The starting design was an antibody Fv set against a TonB family protein from an unclassified Brevundimonas, possibly a single domain of that protein. All structures and binding outcomes described here were computed, and none was tested experimentally.

Target sequence: MPGGVSGGHVKPDASWSREPRPDFPERASERGVTTGSVELLCTSQSNGTPTNCSVVFELPSGVGFGEAALRSMRSARFSPATVDAGGSHRFTVSFGED

Starting design: VH: EVQLVESGGGLVQPGGSLRLSCAASGFTYDDAEVHWVRQAPGKGLEWVAYIFLPSLFTDYADSVKGRFTISADTSKNTAYLQMNSLRAEDTAVYYCSRLEYDPDSLIFRDYWGQGTLVTVSS VL: DIQMTQSPSSLSASVGDRVTITCRASQAISIQLAWYQQKPGKAPKLLIYAASTLQSGVPSRFSGSGSGTDFTLTISSLQPEDFATYYCQSQSGGFTFGQGTKVEIK

Computed backbone of the complex, before any changes:
Amino acid sequence: MPGGVSGGHVKPDASWSREPRPDFPERASERGVTTGSVELLCTSQSNGTPTNCSVVFELPSGVGFGEAALRSMRSARFSPATVDAGGSHRFTVSFGED
Amino acid sequence: EVQLVESGGGLVQPGGSLRLSCAASGFTYDDAEVHWVRQAPGKGLEWVAYIFLPSLFTDYADSVKGRFTISADTSKNTAYLQMNSLRAEDTAVYYCSRLEYDPDSLIFRDYWGQGTLVTVSS
Amino acid sequence: DIQMTQSPSSLSASVGDRVTITCRASQAISIQLAWYQQKPGKAPKLLIYAASTLQSGVPSRFSGSGSGTDFTLTISSLQPEDFATYYCQSQSGGFTFGQGTKVEIK
């Protein structure tokens, strides 16, 4: 389990049939920011399309990571297992130079 | 456990300078922001600045831009707030806080020091 | 740049009362809104982030709601330890606090 087991945390990471592919934000690159993280909260349509997505937080703020993460949801698809679990899904979109 | 200890507060005349320190210990994860938040006597909280530790990216409230500089020495686990051209309205208790996020466990943590008083008075 | 406006500035309430505090952002911030509690002489304590997510260890009588520009903190049954000042904070485009709401014993 990444970062150690969070006791009682059963939030399933979303699994994807089409993974998000975010572009690294130009504002972040211009300001020398090389890494970032965004947590999103989305629901899904029955075909796996993420919907009603909100930015829970972004680290660092103000350099475009939240927007980039949201845009990447347009072409992403949750797996059938994630859709069948229902409800809202919280997950992280990570940004780095690799 | 994360512990934050501020230091460097004191009495200073208008136009003067002070440097505050925020020493952090007990953390094992580097994806963090360090914030300075101040509170004038009897008043509310005012965000001052932050530094994002992985890239040392900084941002400031409009009220302090050009006068205050936040920095960090990651080898010493310490963030600094250099305050120049101090004014009476800068009188406050200055808190540092550390925002951590572990993307693998999805745990968000917020830690605060106990504050250091800065008094700007003639 | 974002301004956060809380209402009311203060209120008086009795133990057991339901208390509601509102916060309005000057521009949309999605759900990137936190609520803090502060007691005299102490550092603030995070209660809620992402508008409605309770921080670990916060009693379930606290709840948050809202998105966009309008947000609410509710204490369903006020307890003696809840007399404090409450602040909202934007976490989008900066980290602006509201001016605070002092909750006092009636």
């Amino acid at each position: 389990m990444p970062g150690g087991v969070s006791g009682g945390h059963v939030k399933p990471d979303a699994s994807w049939s089409r993974e998000p592919r975010p572009d690294f934000p130009e504002r972040a690159s211009e300001r020398g920011v090389t890494t970032g993280s965004v947590e999103l909260l989305c629901t899904s349509q029955s075909n796996g399309t993420p919907t009603n997505c909100s930015v829970v937080f972004e680290l660092p703020s103000g350099v475009g990571f939240g927007e980039a993460a949201l845009r990447s949801m347009r072409s992403a698809r949750f797996s059938p297992a994630t859709v069948d679990a229902g409800g809202s899904h919280r997950f992280t979109v990570s940004f780095g130079e690799d | 456990e994360v512990q934050l200890v501020e230091s460097g507060g004191g009495l200073v005349q208008p136009g003067g300078s002070l440097r505050l320190s925020c020493a952090a210990s007990g953390f094992t994860y580097d994806d963090a922001e360090v914030h300075w938040v101040r509170q004038a006597p009897g008043k509310g909280l005012e965000w001052v600045a932050y530094i994002f530790l992985p890239s040392l990216f900084t941002d400031y409230a409009d009220s302090v831009k050009g006068r205050f500089t936040i920095s960090a020495d990651t080898s010493k686990n310490t963030a600094y707030l250099q305050m120049n051209s101090l004014r009476a309205e800068d009188t406050a208790v200055y808190y540092c806080s550390r925002l951590e996020y572990d993307p693998d466990s999805l745990i968000f943590r917020d830690y605060w020091g106990q504050g250091t008083l800065v008094t700007v008075s003639s | 740049d974002i301004q956060m406006t809380q209402s009311p500035s203060s209120l008086s309430a009795s133990v057991g009362d339901r208390v509601t505090i509102t916060c309005r952002a000057s521009q949309a911030i999605s759900i990137q809104l936190a609520w803090y509690q502060q007691k005299p002489g102490k550092a603030p304590k995070l209660l809620i982030y992402a508008a409605s997510t309770l921080q670990s260890g916060v009693p379930s009588r606290f709840s948050g709601s809202g998105s966009g520009t309008d947000f609410t903190l509710t204490i369903s049954s006020l307890q003696p330890e809840d007399f404090a000042t409450y602040y909202c904070q934007s976490q989008s485009g900066g980290f602006t606090f509201g001016q605070g709401t002092k909750v006092e014993i009636k």

Residues are numbered sequentially along each chain, without an antibody numbering scheme. H: and L: mark the binder's heavy and light chains, and target residues have no prefix.

The Fv lay along the target strand from S54 to L59 and the loop that follows it. L:I31, L:Q32, L:Y49 and L:A50 covered the stretch from S54 to V56. H:Y101 and H:F108 met F57, with H:Y101 also hydrogen bonding to E39 and T92. H:E33, H:Y50 and H:F52 gathered around L59, P60 and S61, while H:F57 reached R31, V33 and V63. This design was the first template, the best so far against which each variant was compared.

The H:E33Y/L:Q32L/L:A50M variant was predicted to reduce binding sharply. In the template, H:E33 of CDR-H1 had rested on L59, L:Q32 of CDR-L1 on V55, and L:A50 of CDR-L2 on V56. All three became more hydrophobic, but the variant could not be placed reliably on the target. Nothing here singled out one substitution, and the starting design remained the template.

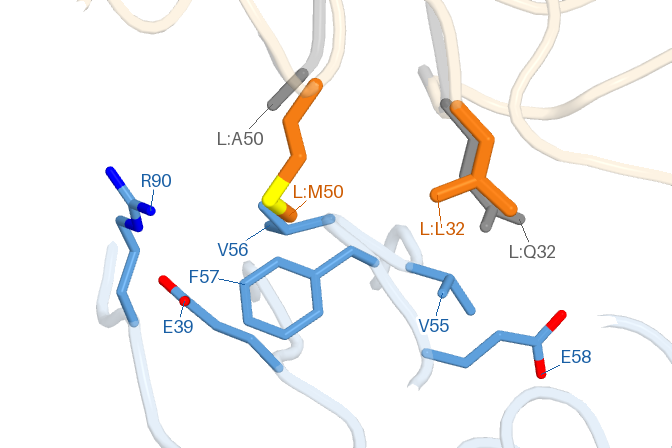
L:Q32L and L:A50M laid onto the earlier pose near V55, V56 and F57, with old side chains gray, new ones orange and target residues blue. The close-ups each come from a single predicted structure, whose polar contacts are dashed; the text goes by what most predictions agree on, which may be fewer bonds.

After H:L106Q, the binder showed a loss in predicted affinity. The CDR-H3 leucine had only grazed H9, K11, R90 and T92. A polar amide might seem suited to such surroundings, but no dependable pose emerged to show what it did there, and it was not kept.

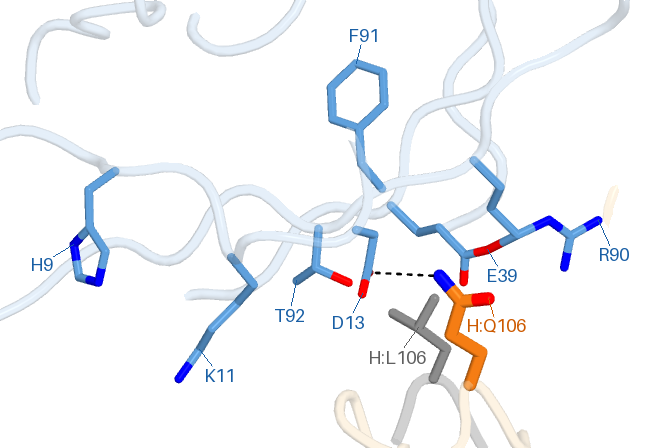
H:L106Q near H9, K11, R90 and T92.

With H:E33Y alone, the binder was expected to bind far more avidly. Glutamate had offered a charged group to the hydrophobic L59. Tyrosine laid its ring against F57, L59 and P60 and hydrogen bonded to the backbone of E58 and S61, a plausible match for a nonpolar patch edged by peptide groups. The pose shifted: H:F57 gained P60, H:L99 gained F57 and H:Y101 gained L59, while H:P103 left T92 and L:A50 left V56. This variant became the template, and it implicated one or both light-chain substitutions in the first variant's poor result.

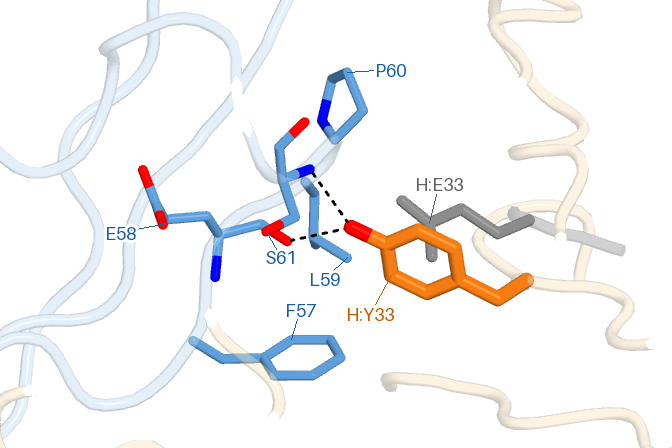
H:E33Y with the target segment from F57 to S61.

The H:L106Q mutant, made this time on the tyrosine template, was predicted to bind more avidly. In the shifted pose, the leucine had lain against the charged E39 and R90, with a backbone hydrogen bond to R90. Glutamine hydrogen bonded to E39 and touched V10. L:Q32 gained contact with F57 as H:Y33 and H:L99 lost it, and H:Y101 no longer leaned on E39. The new pose had probably brought position 106 to where a polar group was useful, which would explain one substitution having opposite effects on two templates. It was carried forward.

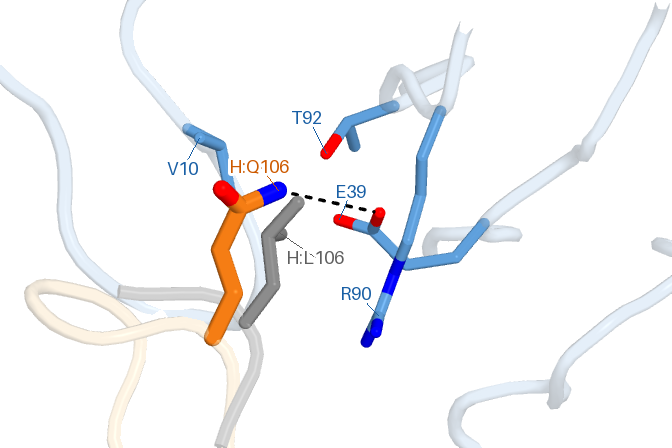
H:L106Q with V10, E39, R90 and T92.

H:Q106K did essentially nothing to predicted binding. Lysine turned the hydrogen bond with E39 into a salt bridge and touched P2 in place of V10. The cost of desolvating the charge, or the nearness of R90, may have offset the added attraction. The template kept its glutamine.

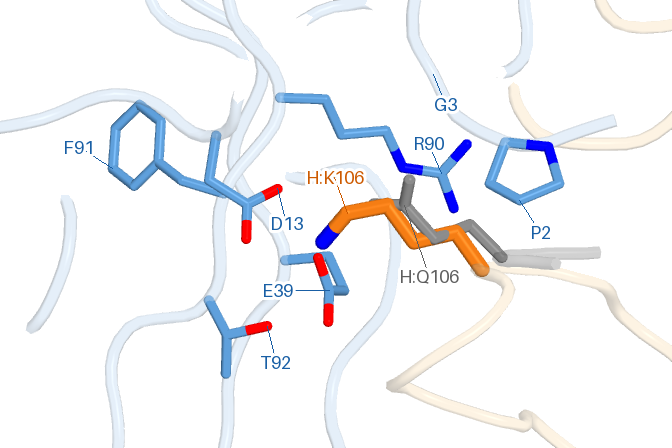
H:Q106K with P2, E39 and R90.

After H:F52Y, computed affinity fell below that of the template. Both rings at this CDR-H2 position sat on L59 and P60, and the added hydroxyl found no partner on the target. Elsewhere, the backbone hydrogen bond from L:Q91 to S61 disappeared, hinting at a small disturbance of the fit. The substitution was set aside.

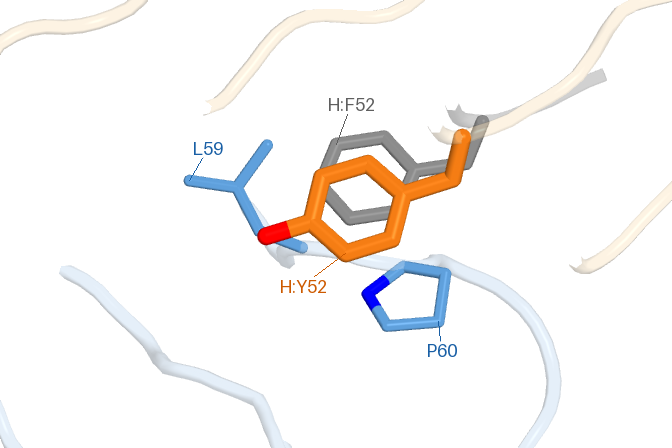
H:F52Y beside L59 and P60.

With L:Q91T, the binder was expected to hold the target less avidly. This CDR-L3 residue hydrogen bonded to S61 through its own backbone, and threonine did the same, so the contacts did not explain the loss. The glutamine, which was retained, may have helped to support the loop.

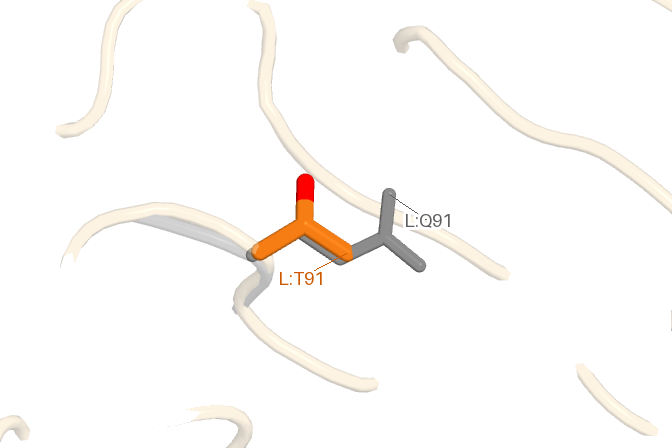
L:Q91T, with no target residue close enough to be drawn.

The L:S30L mutant was predicted to bind much less avidly than the template. The CDR-L1 serine had both touched V55 and hydrogen bonded to its backbone. Leucine kept the touch but could not make the bond, and its neighbors suffered too, L:I31 losing V56 and L:Q32 losing F57. A small hydroxyl side chain apparently held this loop close to the target strand, and serine stayed.

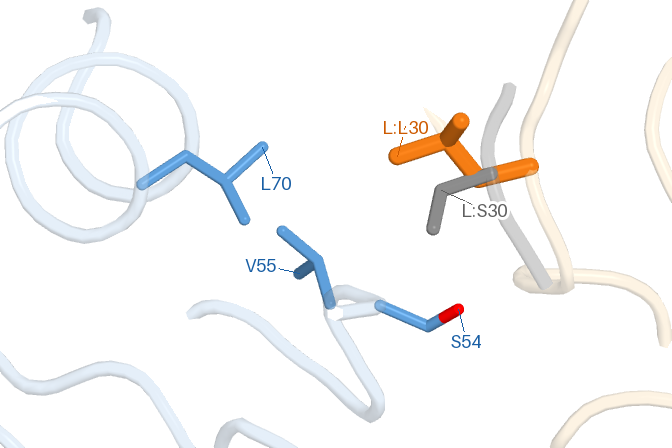
L:S30L near S54, V55 and L70.

The H:Y33F variant reduced predicted binding. Phenylalanine still covered L59 and P60, but without the hydroxyl it gave up the hydrogen bonds to the backbone of E58 and S61. H:Y50 picked up a bond to S61, while L:Q91 lost its own. The comparison suggested that the tyrosine's hydroxyl contributed beyond the packing of its ring, and the template was unchanged.

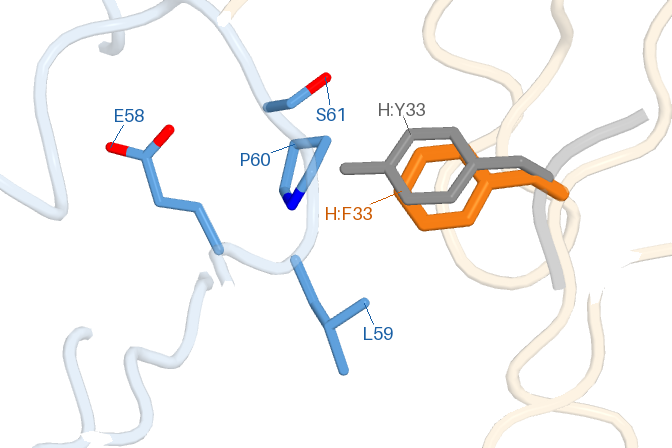
H:Y33F with E58, L59, P60 and S61.

After H:F52Y/L:Y49Q/L:S92L, the binder showed a gain in predicted affinity. H:Y52 rested on L59 and P60 as phenylalanine had. Framework position L:49 had no persistent target contact with either side chain. In CDR-L3, L:L92 brushed E58 and S61 as serine had, and just reached G62, while H:Y101 lost contact with L59. These small differences offered no clear explanation. Since H:F52Y alone had been unfavorable on the same template, the gain presumably involved the light-chain changes, but neither was isolated. All three entered the new template.

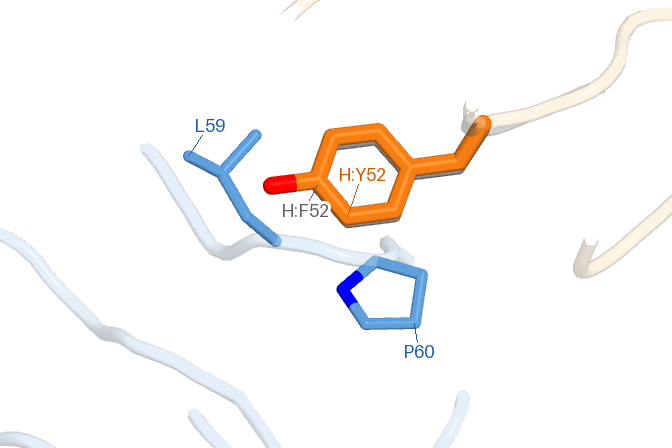
H:F52Y, one of the variant's three substitutions, beside L59 and P60.

With L:F95I, the binder was expected to bind far less avidly. The CDR-L3 phenylalanine had made only glancing contact with S61, and isoleucine made none that lasted. That seemed too little to account for so large a drop. This part of CDR-L3 commonly packs against the heavy chain, so the ring may have supported the shape of the binding site. It was left in place.

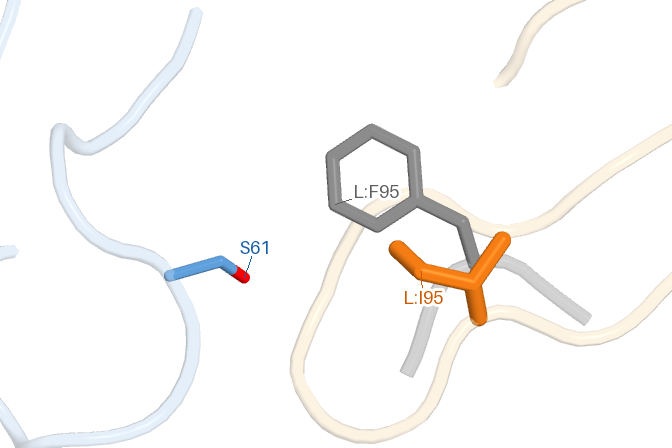
L:F95I near S61.

The H:F108M mutant was predicted to bind less avidly than the template. The CDR-H3 phenylalanine had spanned F57 and L59, whereas methionine reached only F57. New contacts of H:Y101 with L59 and H:Q106 with E39 did not make up the difference. A broad, rigid ring probably covered this hydrophobic pair better than a flexible chain, and phenylalanine was kept.

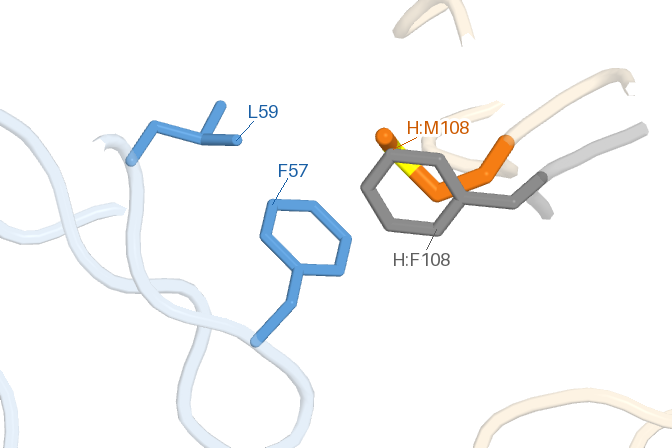
H:F108M with F57 and L59.

The H:Y33R variant caused a large fall in predicted binding. Tyrosine had lain on L59 while bonding to the backbone of E58 and S61, and with arginine no credible pose was found. Although arginine can donate hydrogen bonds, its charge probably suited this hydrophobic spot poorly, as the original glutamate's may have. Tyrosine remained.

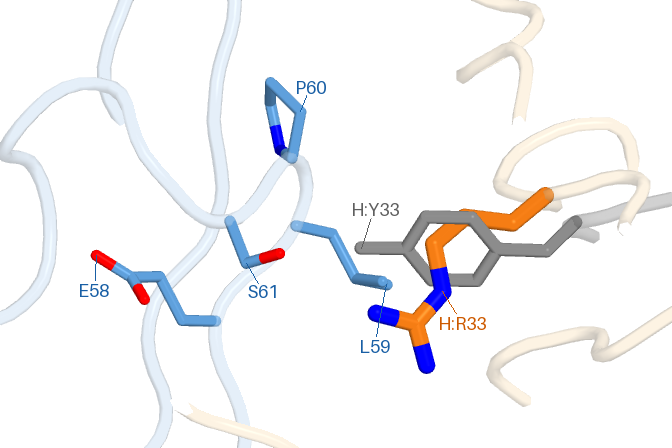
H:Y33R with E58, L59, P60 and S61.

After L:I31T/L:Q91S/L:G93S, the binder showed a steep loss in computed affinity. In CDR-L1, L:I31 had packed against S54 and V56. Threonine exchanged that packing for a hydrogen bond to the backbone of V55, and L:S30 no longer packed on V55. The two CDR-L3 positions kept their backbone bonds to S61. Reduced cover of the strand was the most visible change, but replacing L:Q91 had been costly before, and removing a glycine can strain a loop. The cause could not be assigned, and none of the three was adopted.

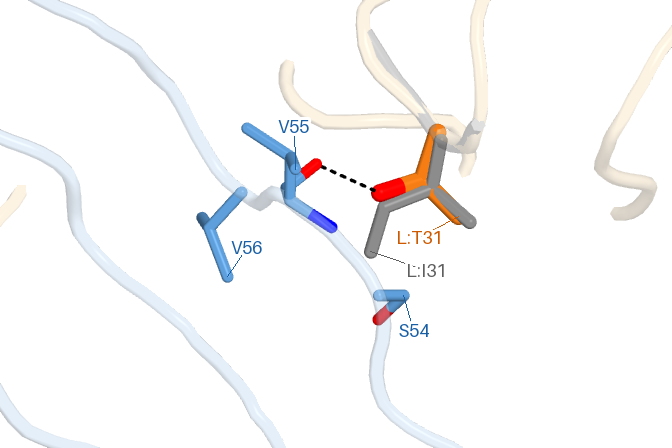
L:I31T, one of the variant's three substitutions, with S54, V55 and V56.

With H:F57M, the binder was expected to bind about as before. At this CDR-H2 position, methionine reproduced the phenylalanine's contacts with V33, P60, V63 and the helical residue R31. The site appeared to accept nonpolar bulk whether or not it was aromatic. With nothing gained, the template kept phenylalanine.

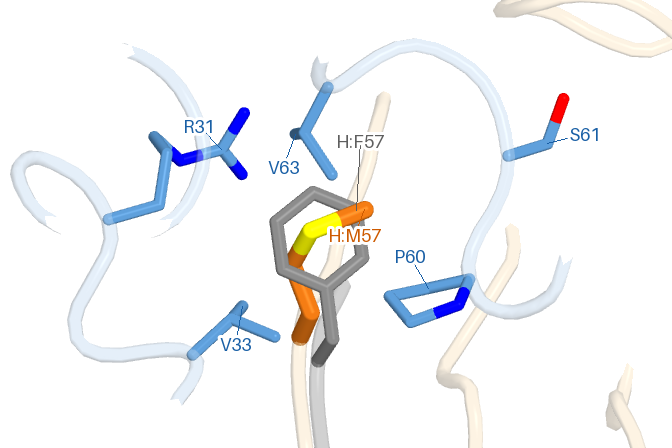
H:F57M among R31, V33, P60 and V63.

The H:F57Y mutant was predicted to bind less avidly. Tyrosine preserved the same packing and added a hydrogen bond to R31, but the backbone of neighboring H:T58 lost its own bond to that arginine. The hydroxyl seemed to have displaced a useful interaction while bringing polarity into a largely nonpolar site, and it was not retained.

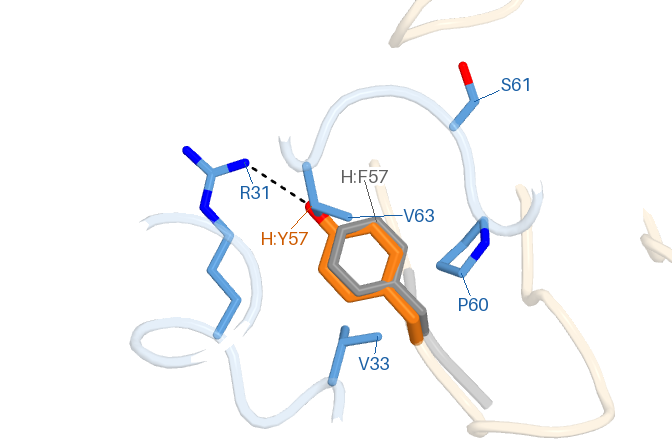
H:F57Y among R31, V33, P60 and V63.

The L:S30T variant lowered predicted binding. Like serine, threonine touched V55 and hydrogen bonded to its backbone, so the contacts gave no reason for the decline. Together with the leucine result, it suggested that the position tolerated little extra bulk. Serine again stayed.

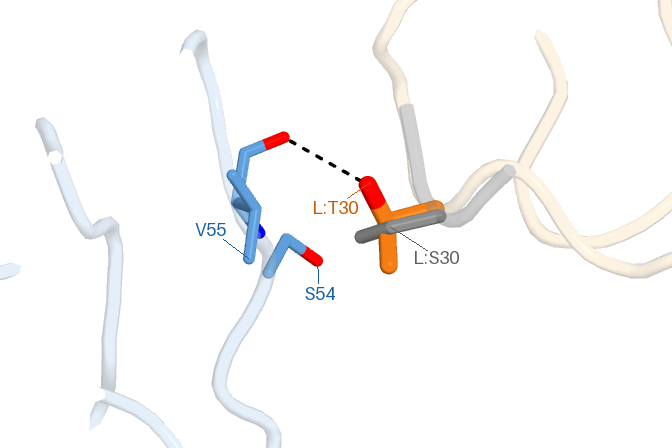
L:S30T beside S54 and V55.

After H:Y50H, the binder showed a gain in predicted affinity. The CDR-H2 tyrosine had hydrogen bonded to the backbone of S61, whereas histidine made no sustained target contact. The bonds from H:Y33 to the E58 backbone and from H:Q106 to E39 were also lost. The contacts therefore did not explain the gain, although the smaller ring may have eased crowding near S61. The substitution was kept.

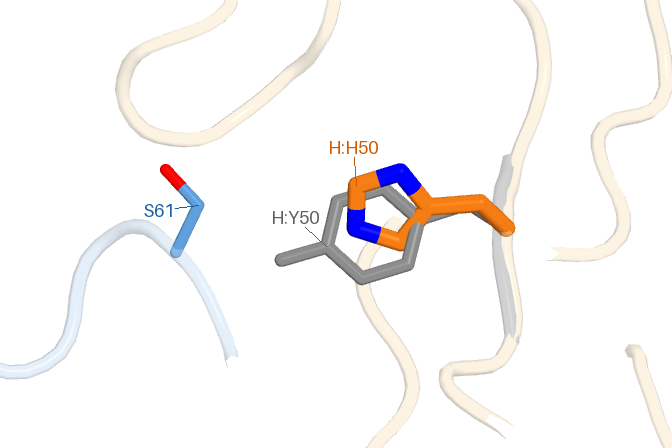
H:Y50H near S61.

This variant was the best overall, with a confidently modelled interface and far better predicted binding than the starting design. It carried H:E33Y/H:Y50H/H:F52Y/H:L106Q and L:Y49Q/L:S92L.

Final design: VH: EVQLVESGGGLVQPGGSLRLSCAASGFTYDDAYVHWVRQAPGKGLEWVAHIYLPSLFTDYADSVKGRFTISADTSKNTAYLQMNSLRAEDTAVYYCSRLEYDPDSQIFRDYWGQGTLVTVSS VL: DIQMTQSPSSLSASVGDRVTITCRASQAISIQLAWYQQKPGKAPKLLIQAASTLQSGVPSRFSGSGSGTDFTLTISSLQPEDFATYYCQSQLGGFTFGQGTKVEIK

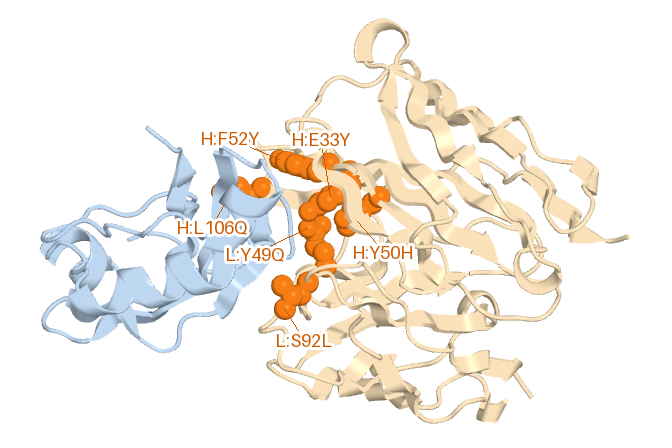
The final complex, with the target pale blue, the binder pale orange and side chains that differ from the start shown as orange spheres.

For this target, the predictions favored hydrophobic cover of F57, L59 and P60, flanked by hydrogen bonds to the exposed backbone. The clearest preference was for tyrosine at H:33, with its ring on L59 and a bond to the S61 backbone. Phenylalanine at H:108 spanned F57 and L59, joined by H:Y101 on F57 and an aromatic ring at H:52 on L59 and P60. At H:57, phenylalanine or methionine suited the patch formed by R31, V33, P60 and V63. Once H:Y33 was present, a long polar side chain, glutamine or lysine, was favored at H:106 near E39 and R90, and histidine was preferred to tyrosine at H:50.

In the light chain, the favored arrangement placed a small serine at L:30 against the V55 backbone, with L:I31 on S54 and V56 and L:Q32 bonding to E58. The backbones of L:Q91 and L:G93 held S61. The predictions argued against charge at H:33, a hydroxyl at H:57, added bulk at L:30, methionine at H:108 and the paired enlargement or greasing of L:32 and L:50. They also favored preserving L:Q91 and L:F95, whose side chains mattered despite having little or no contact with the target.